How do you fit a protein against a surface that is oily, polar and charged all at once? That was the problem posed by this site on CoA pyrophosphatase from Aquirufa, where aromatic and aliphatic side chains lie among acids, bases and exposed backbone. Our binder was a nanobody, and we'll follow it variant by variant. Every effect on binding that I describe, like every structure, came from computation and was never measured.

Here is the target: MKEFEPFKQIYRQILQKPEIKENAKQAAVAVLWVEIDEQEPHLILIERNQYDGHHSGQMALPGGKMDPTDQDLRETAAREVLEEIGVEIDSTSLEYITEHWIHVSNYWMTAFSIRINKKLSYDLNKREINRIFEIPVSFFQDSANLQPFEVSYDGNKILSPSFVYEGNLIWGATALIMYQLFHAEDN

And here is the starting nanobody: QVQLVESGGGLVQPGGSLRLSCAASGFTFSDYAMTWVRQAPGKGPEWIATIYEDGNTNYADSTKGRFTISRDNAKNTLYLQMTSLKPEDTALYYCARLELYFGGEERIDYRGPGTQVTVSS

Structure prediction before any mutation:
């Protein structure tokens, strides 16, 4: 009995309506799974700037909107990672995870993952990115850190996944992707 | 009807403090995220801070460490405690109610008329 069943039902319904995806703009994000020797593996999240006045410094996965020069969404994700945090990744090594509809702005966001076995050196785009977080995978795996968060869809309030890492709220599509990676198969 | 009414603005010297209040009515206050936004003369709106219905907060970099957002659900009141005020903080300050959407986006659906804060050197 999961308090997220209404959210999961809406998510499945959205996926069954191909016209939603067909009419949306495309975006891609990357889950960088970094595992260095004996250190605990971690994921890379970023805190975005409040440019455009639409987001209040949200925690997010690196990524962005598809550019006309991208050959596919894997190239979108790789290009955005390089532009935002200065990390080069091979787009052909990105593996599909999931998709989500960002419905207010009408973006269809595709999430990919890549495993990285070396220490990263960052070069942040400070115009777009305030800071980077290296979050232990164990934080997301621990169900005690998974909290309900109320959101709106179609005039109704529903509970969605969220996390708070060292006082920083993670909600929306980012938290949903973390939930799907670590918790969605436990029913 | 949804109403938001700000108070507590005024003239203050640099380095001073003010506490803004926002009285809310016409909705179940505890069910909504609330935010403060400011607008300086000749500039666009600038987000300051958000407090979610579960009590979590998020702050703009320009005011982090100096401003504190809080709420009293029993009194249907939102607060902004401002300290270490600078002339750059001079603006009209609005409280606003947020709608939080399935896809992770926020939108202001109601806001108040604002209260003026003037920091004069």
């Amino acid at each position: 009995m999961k308090e997220f069943e209404p959210f999961k039902q809406i998510y499945r319904q959205i996926l069954q309506k191909p016209e939603i995806k067909e009419n949306a703009k495309q975006a891609a994000v990357a889950v960088l799974w970094v595992e260095i020797d004996e250190q605990e593996p971690h994921l890379i999240l970023i805190e975005r700037n409040q440019y455009d006045g639409h987001h209040s410094g949200q925690m997010a996965l690196p990524g962005g909107k598809m550019d006309p020069t991208d050959q596919d969404l894997r190239e979108t994700a790789a290009r955005e990672v390089l532009e935002e945090i200065g990390v080069e990744i091979d787009s052909t090594s990105l593996e599909y995870i999931t998709e989500h509809w960002i419905h207010v702005s009408n973006y269809w966001m595709t999430a990919f993952s890549i495993r990285i076995n070396k220490k990263l050196s960052y070069d942040l785009n400070k115009r777009e990115i305030n800071r980077i977080f290296e979050i232990p995978v164990s934080f997301f795996q621990d169900s005690a850190n998974l909290q309900p968060f109320e959101v709106s869809y179609d005039g109704n309030k529903i509970l969605s996944p969220s996390f708070v890492y060292e006082g920083n709220l993670i909600w929306g599509a980012t938290a949903l992707i973390m939930y799907q990676l670590f918790h969605a198969e436990d029913n | 009807q949804v109403q938001l009414v700000e108070s507590g603005g005024g003239l203050v010297q640099p380095g001073g403090s003010l506490r803004l209040s926002c009285a809310a009515s016409g909705f179940t206050f505890s069910d909504y995220a609330m935010t403060w936004v400011r607008q300086a003369p000749g500039k666009g709106p600038e987000w300051i801070a958000t407090i979610y219905e579960d009590g979590n907060t998020n702050y703009a970099d320009s005011t982090k460490g100096r401003f504190t957002i809080s709420r009293d659900n029993a009194k249907n009141t939102l607060y902004l405690q401002m300290t270490s005020l600078k002339p750059e903080d001079t603006a009209l300050y609005y409280c606003a109610r947020l709608e939080l959407y399935f896809g992770g986006e926020e939108r202001i659906d109601y806001r108040g008329p604002g209260t003026q804060v003037t920091v004069s050197s």

We begin in the binder's CDR3 loop, with G104E. Seemingly, this variant's predicted affinity was far lower than that of the starting design. The glycine had made a backbone hydrogen bond to target Q58. With glutamate there was no reliable model of the complex, so I can only suggest that the loop had little room for a side chain there.

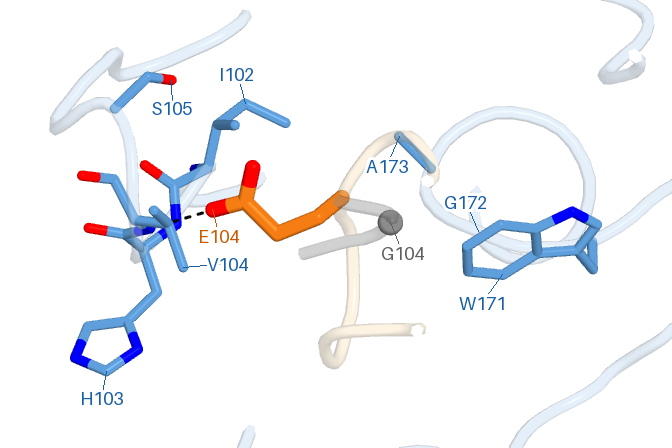
G104E beside target I102, W171 and A173, with the old side chain in gray, the new one in orange and target residues in blue. Each close-up shows one of several predicted models, with close polar atoms joined by dashes; the text follows the consensus of the predictions, so the two can differ.

For F102W with G103K, the predicted verdict was a large setback. Binder F102 had rested against target F7, I10, Y153 and I158 while pairing its backbone with S152, and binder G103 had grazed target W101, I102, H103 and A173. The variant could not be placed with confidence. Both changes added bulk, so crowding was plausible, but I can't blame either alone.

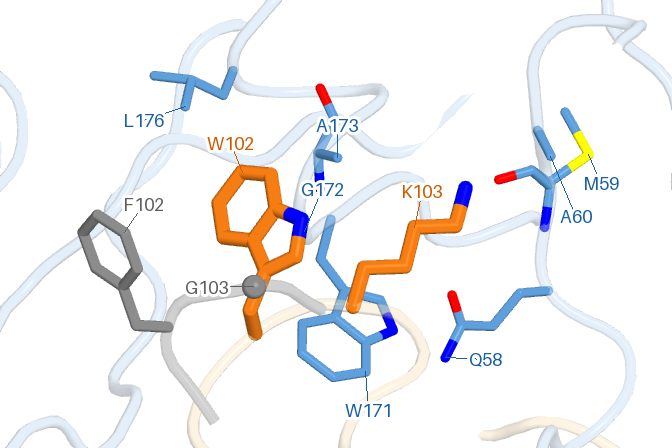
F102W and G103K, laid onto the earlier design's pose, near target Q58, W171 and L176.

E99R and Y101L, applied together to CDR3, yielded a far looser binder in the prediction. Binder E99 had hydrogen-bonded to target S152 and formed a salt bridge with K157, while the ring of binder Y101 lay against target H103, V104 and S152. No trustworthy structure emerged. Putting a positive charge near a lysine could have hurt, as could losing the broad aromatic face.

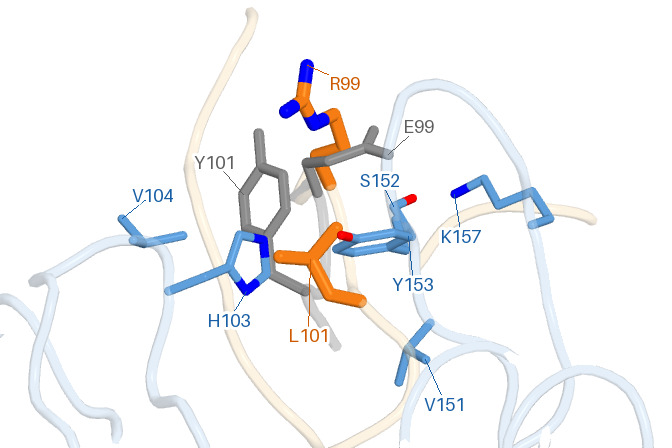
E99R and Y101L, superimposed on the earlier pose, with target H103, V104, S152 and K157.

The computed effect of E99K on affinity was detrimental. Here the charge was reversed with nothing else altered. The new binding geometry was uncertain, but the simplest reading was that attraction to target K157 had become repulsion.

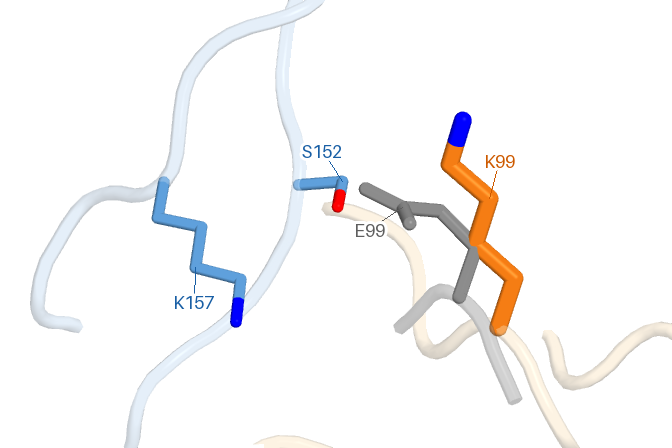
E99K with target S152 and K157.

Now to CDR2, and E53Q. This variant's modelled affinity appeared far higher than that of the starting design. Binder E53 had sat close to target E150, acid beside acid. Glutamine is about the same size but neutral, and its amide can donate hydrogen bonds. It settled against target F149 and bonded to the backbone of E150, so it probably both relieved a repulsion and added an attraction. This became the best design so far.

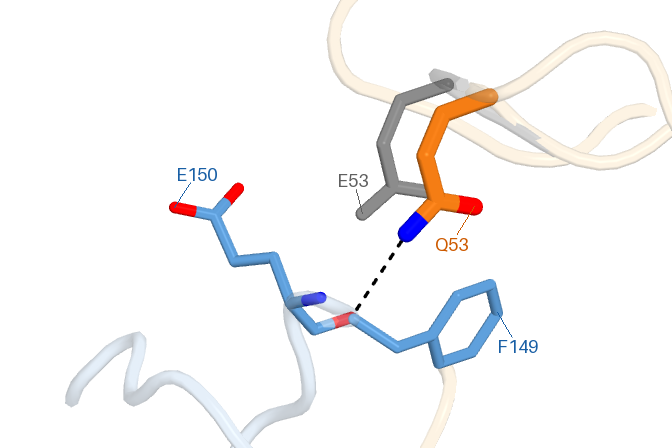
E53Q with target F149 and E150.

On that background, G103D amounted to a large predicted setback. The glycine's backbone had hydrogen-bonded to that of target A173. Aspartate kept this bond, touched target I102 and H103, and bonded to the H103 backbone, while binder F102 gained contact with target V151 and L176. Those contacts did not explain the loss. Perhaps stripping water from a carboxylate cost more than they returned.

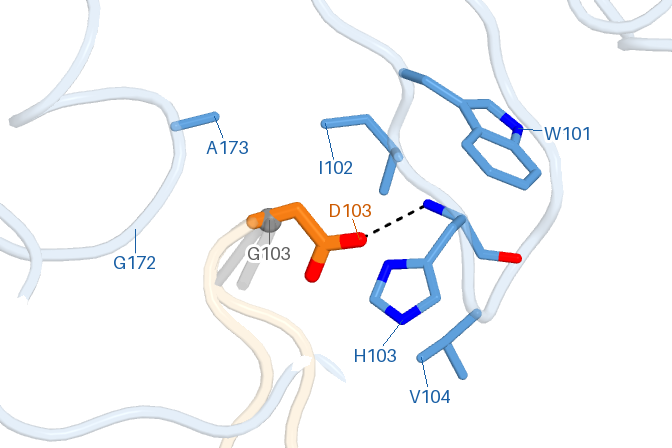
G103D among target I102, H103 and A173.

E105K, introduced into CDR3, gave what was expected to be a much looser binder. The glutamate had nestled among target H54, H55, I102, V104 and S105, hydrogen-bonding to S105 and to the backbone of V104 and S105. The lysine variant had no dependable pose. Backbone NH groups suit an acceptor such as carboxylate, and lysine, a donor, presumably could not stand in.

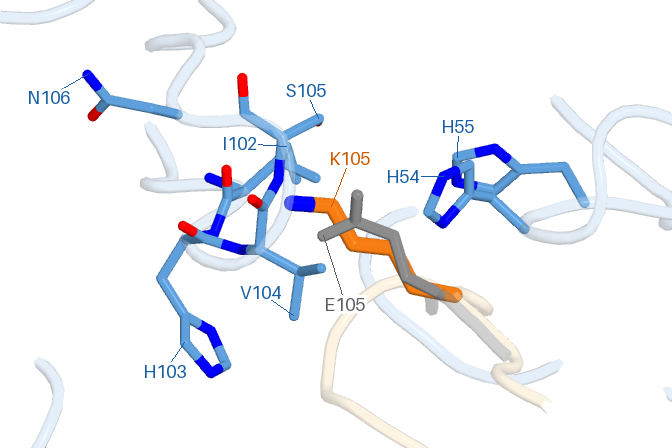
E105K, laid onto the earlier pose, near target H54, H55, V104 and S105.

The effect of L100M on predicted affinity was unfavorable. Like leucine, methionine lay against target F149 and W171 and paired its backbone with S152. Elsewhere, binder W47 gained contact with target Q50, and binder N56 lost contact with target L169. That left no clear cause, although a branched, less flexible leucine may simply have fitted those rings better.

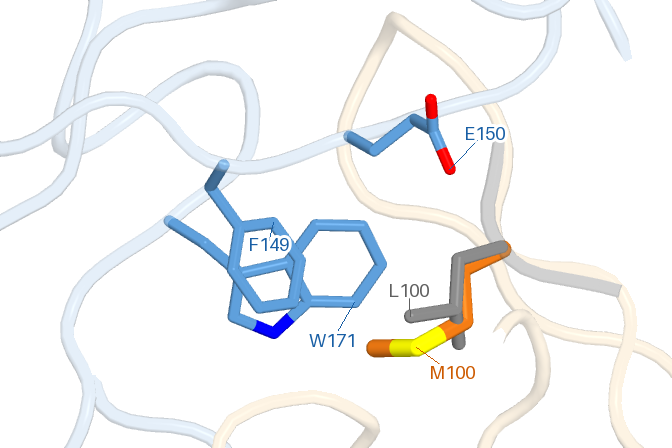
L100M with target F149, E150 and W171.

Next came D31S in CDR1 together with E99I in CDR3. Compared with the best design so far, this variant's affinity was predicted to be higher. Binder D31 had only brushed target E150, whereas serine made a backbone hydrogen bond to target K157. Isoleucine gave up the glutamate's salt bridge and hydrogen bond and hardly reached target S152, and framework W47 picked up target Q50. So the salt bridge was dispensable in this combination, though I can't say which change brought the gain. Both were carried forward.

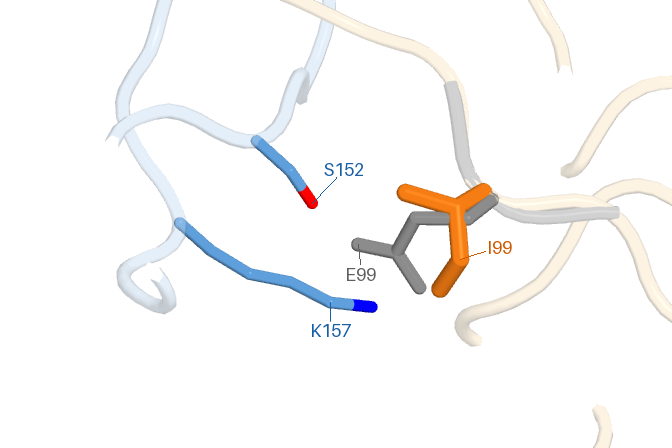
E99I with target S152 and K157.

For L100V with F102V, the computed result was a large step backward. Binder L100 had leaned on target F149 and W171, and binder F102 on target F7, I10, V151, Y153 and I158. No convincing complex was found. Valine is hydrophobic too, but it is short and branches close to the backbone, so it may have failed to reach one or both surfaces.

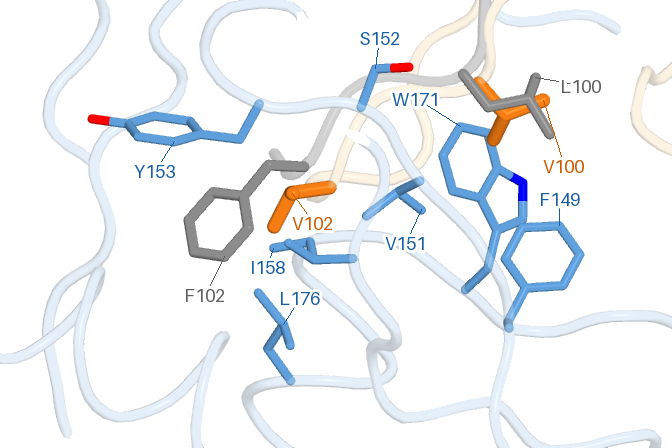
L100V and F102V, overlaid on the earlier pose, with target F149, Y153, I158 and W171.

I99V and Y101R, applied to this binder, yielded far weaker predicted binding. Binder I99 had scarcely touched target S152, whereas binder Y101 had covered target H103 and V104. That makes me suspect the loss of the tyrosine, but the changes came together, and there was no reliable structure to separate them.

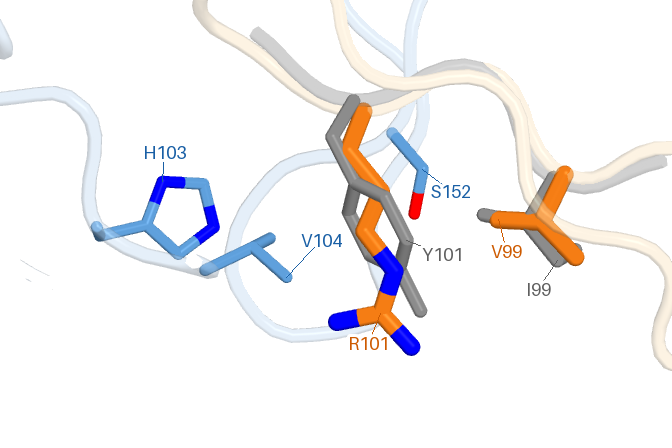
I99V and Y101R with target H103, V104 and S152.

G104E was then tried on the updated design, and its modelled effect on affinity was detrimental. This time there was a pose to inspect. Glutamate pressed against target W171, G172 and A173, and the glycine's backbone bond to Q58 was gone. Binder S31 also lost its bond to target K157, binder E105 its bond to the target V104 backbone, and binder W47 its contact with target S56. Making room for the side chain apparently disturbed the wider interface.

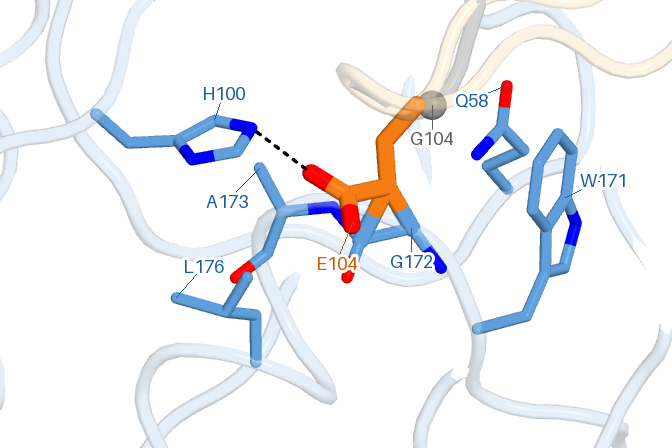
G104E among target Q58, W171, G172 and A173.

With F102Y and G104Y together, the computed affinity seemed far lower than that of the best design so far. One change added a hydroxyl to a ring that had sat in largely hydrophobic surroundings. The other put a whole aromatic side chain where glycine had approached target Q58. Either could have been costly, and the binding mode remained unresolved.

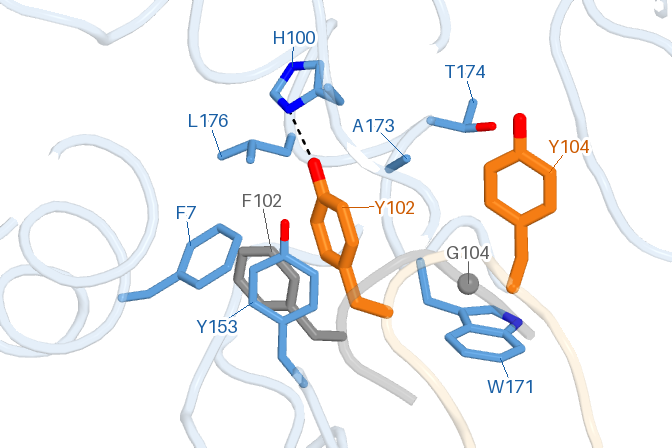
F102Y and G104Y with target F7, H100, Y153 and W171.

G104Y alone was, in summary, a large predicted setback. Again the binder could not be confidently positioned. Replacing this glycine was therefore enough to do the damage, which left F102Y unjudged. An acid and an aromatic had both fared badly here, suggesting that the position needed glycine's small size or its backbone freedom.

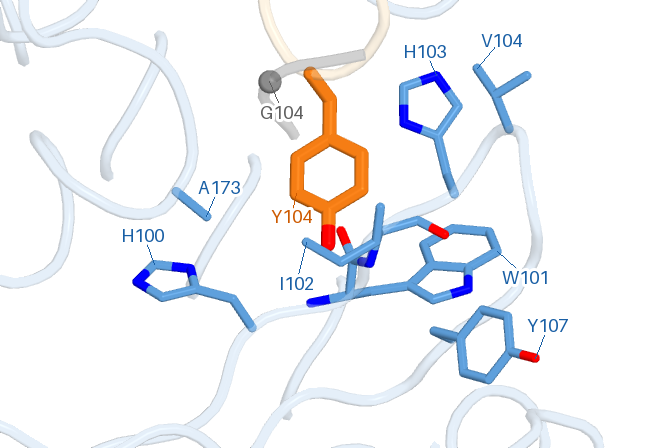
G104Y, laid onto the earlier pose, near target H100, I102, Y107 and A173.

D54N in CDR2 and F102L in CDR3, applied together, yielded a tighter binder in the prediction. Asparagine kept the aspartate's contact with target F149 while shedding its charge. Leucine let go of target F7 and I10, kept V151, Y153, I158 and the backbone pairing with S152, and added H100 and L176. Meanwhile, binder N56 gained a hydrogen bond to the target G167 backbone, binder Y101 met target S152, and binder K64 no longer sat near the like charge of target R131. A better hydrophobic fit, a less acidic CDR2, or both could have been responsible. This pair was kept in the best design so far.

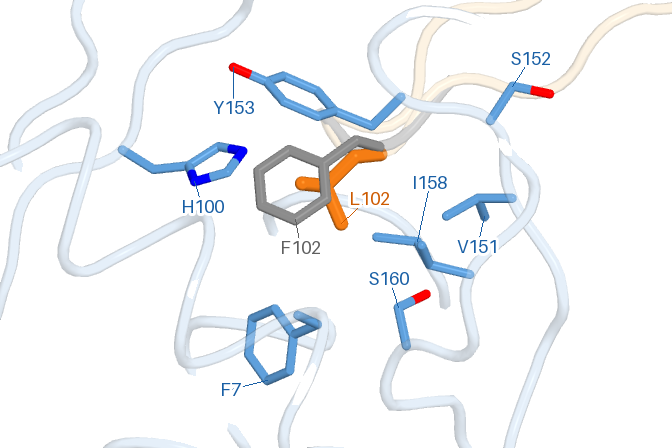
F102L with target F7, H100, V151, Y153 and I158.

The expected effect of Y52I on affinity was harmful. This CDR2 tyrosine had spanned target F149, L169 and W171, but isoleucine reached only F149 and S56. Binder N58 and E106 gained bonds to the target H55 backbone, yet binder W47 lost target S56 and binder N56 lost target L169. The new polar contacts apparently could not make up for a ring wide enough to bridge that hydrophobic patch.

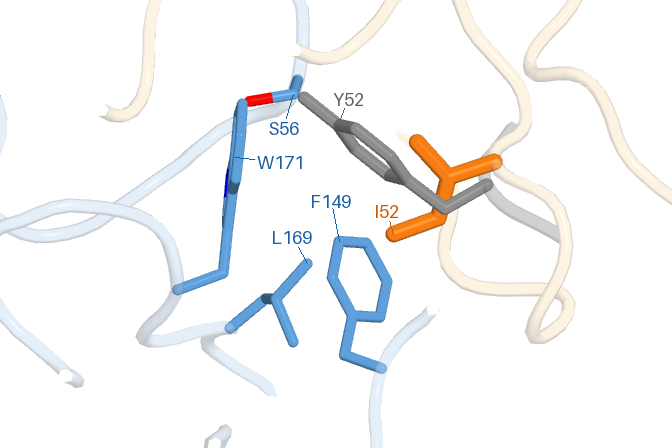
Y52I with target S56, F149, L169 and W171.

S31D put the original aspartate back into CDR1, and the variant's predicted affinity was about the same as that of the best design so far. By now the serine only skimmed target E150 and K157. Aspartate formed a salt bridge with that lysine, but binder Y32 lost its contact with it, binder W47 lost target H55, and binder K64 was again near target R131. Gains and losses may have cancelled, and serine stayed.

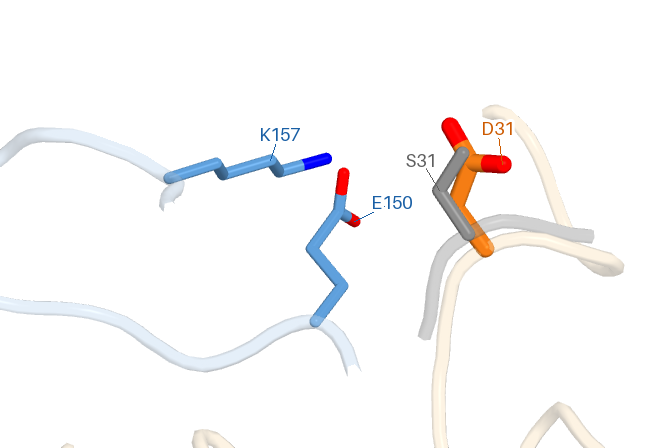
S31D with target E150 and K157.

For S31I with N56D, the prediction was a setback. Isoleucine, like serine, made only glancing contact with target E150 and K157. Binder N56 had rested on target V164 and L169 and hydrogen-bonded to the G167 backbone. Aspartate lost that bond and most of the packing, and binder W47 slipped off target H55. A carboxylate cannot donate to a backbone carbonyl as an amide can, so I suspect N56D, although it was never tested alone.

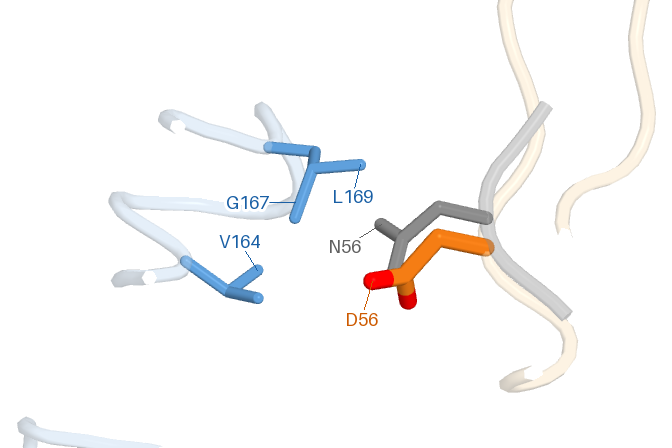
N56D with target V164, G167 and L169.

That left the design carrying D31S, E53Q, D54N, E99I and F102L as the best overall. It was predicted to bind far better than the start, and its interface was modelled with confidence.

Here is its sequence: QVQLVESGGGLVQPGGSLRLSCAASGFTFSSYAMTWVRQAPGKGPEWIATIYQNGNTNYADSTKGRFTISRDNAKNTLYLQMTSLKPEDTALYYCARLILYLGGEERIDYRGPGTQVTVSS

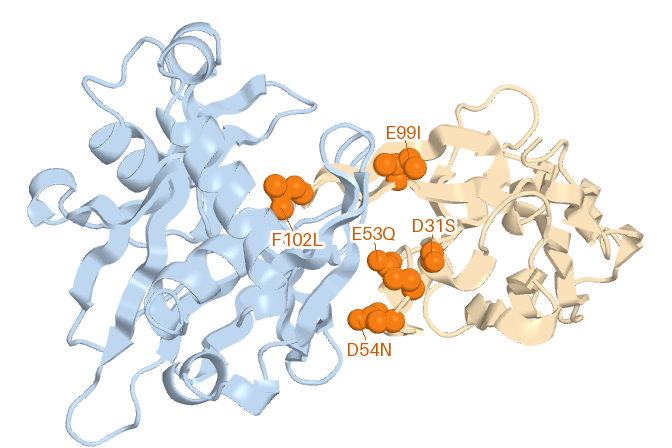
The whole final complex, with the target in pale blue, the binder in pale orange and the side chains that differ from the start as orange spheres.

So what did this target want from a binder? The predictions favored a CDR3 that lay close against it, with the backbone of binder residues 100 and 102 paired to target S152. They favored leucine at binder position 100, against target F149 and W171, and tyrosine at 101, over target H103 and V104. Position 102 suited a sizeable hydrophobic residue, leucine in the best design, beside target V151, Y153 and I158. Then came glycines at binder 103 and 104, and a glutamate at 105 to accept hydrogen bonds from target V104 and S105.

In CDR2, the predictions favored an aromatic ring at 52 and neutral amides at 53, 54 and 56, with the clearest evidence at 53, next to target E150. Binder position 31 took serine or aspartate about equally well, and 99 did not need its salt bridge. What the predictions warned against was an acid at 53, a positive charge at 99 or 105, trimming both 100 and 102 to valine, and giving up either of those glycines.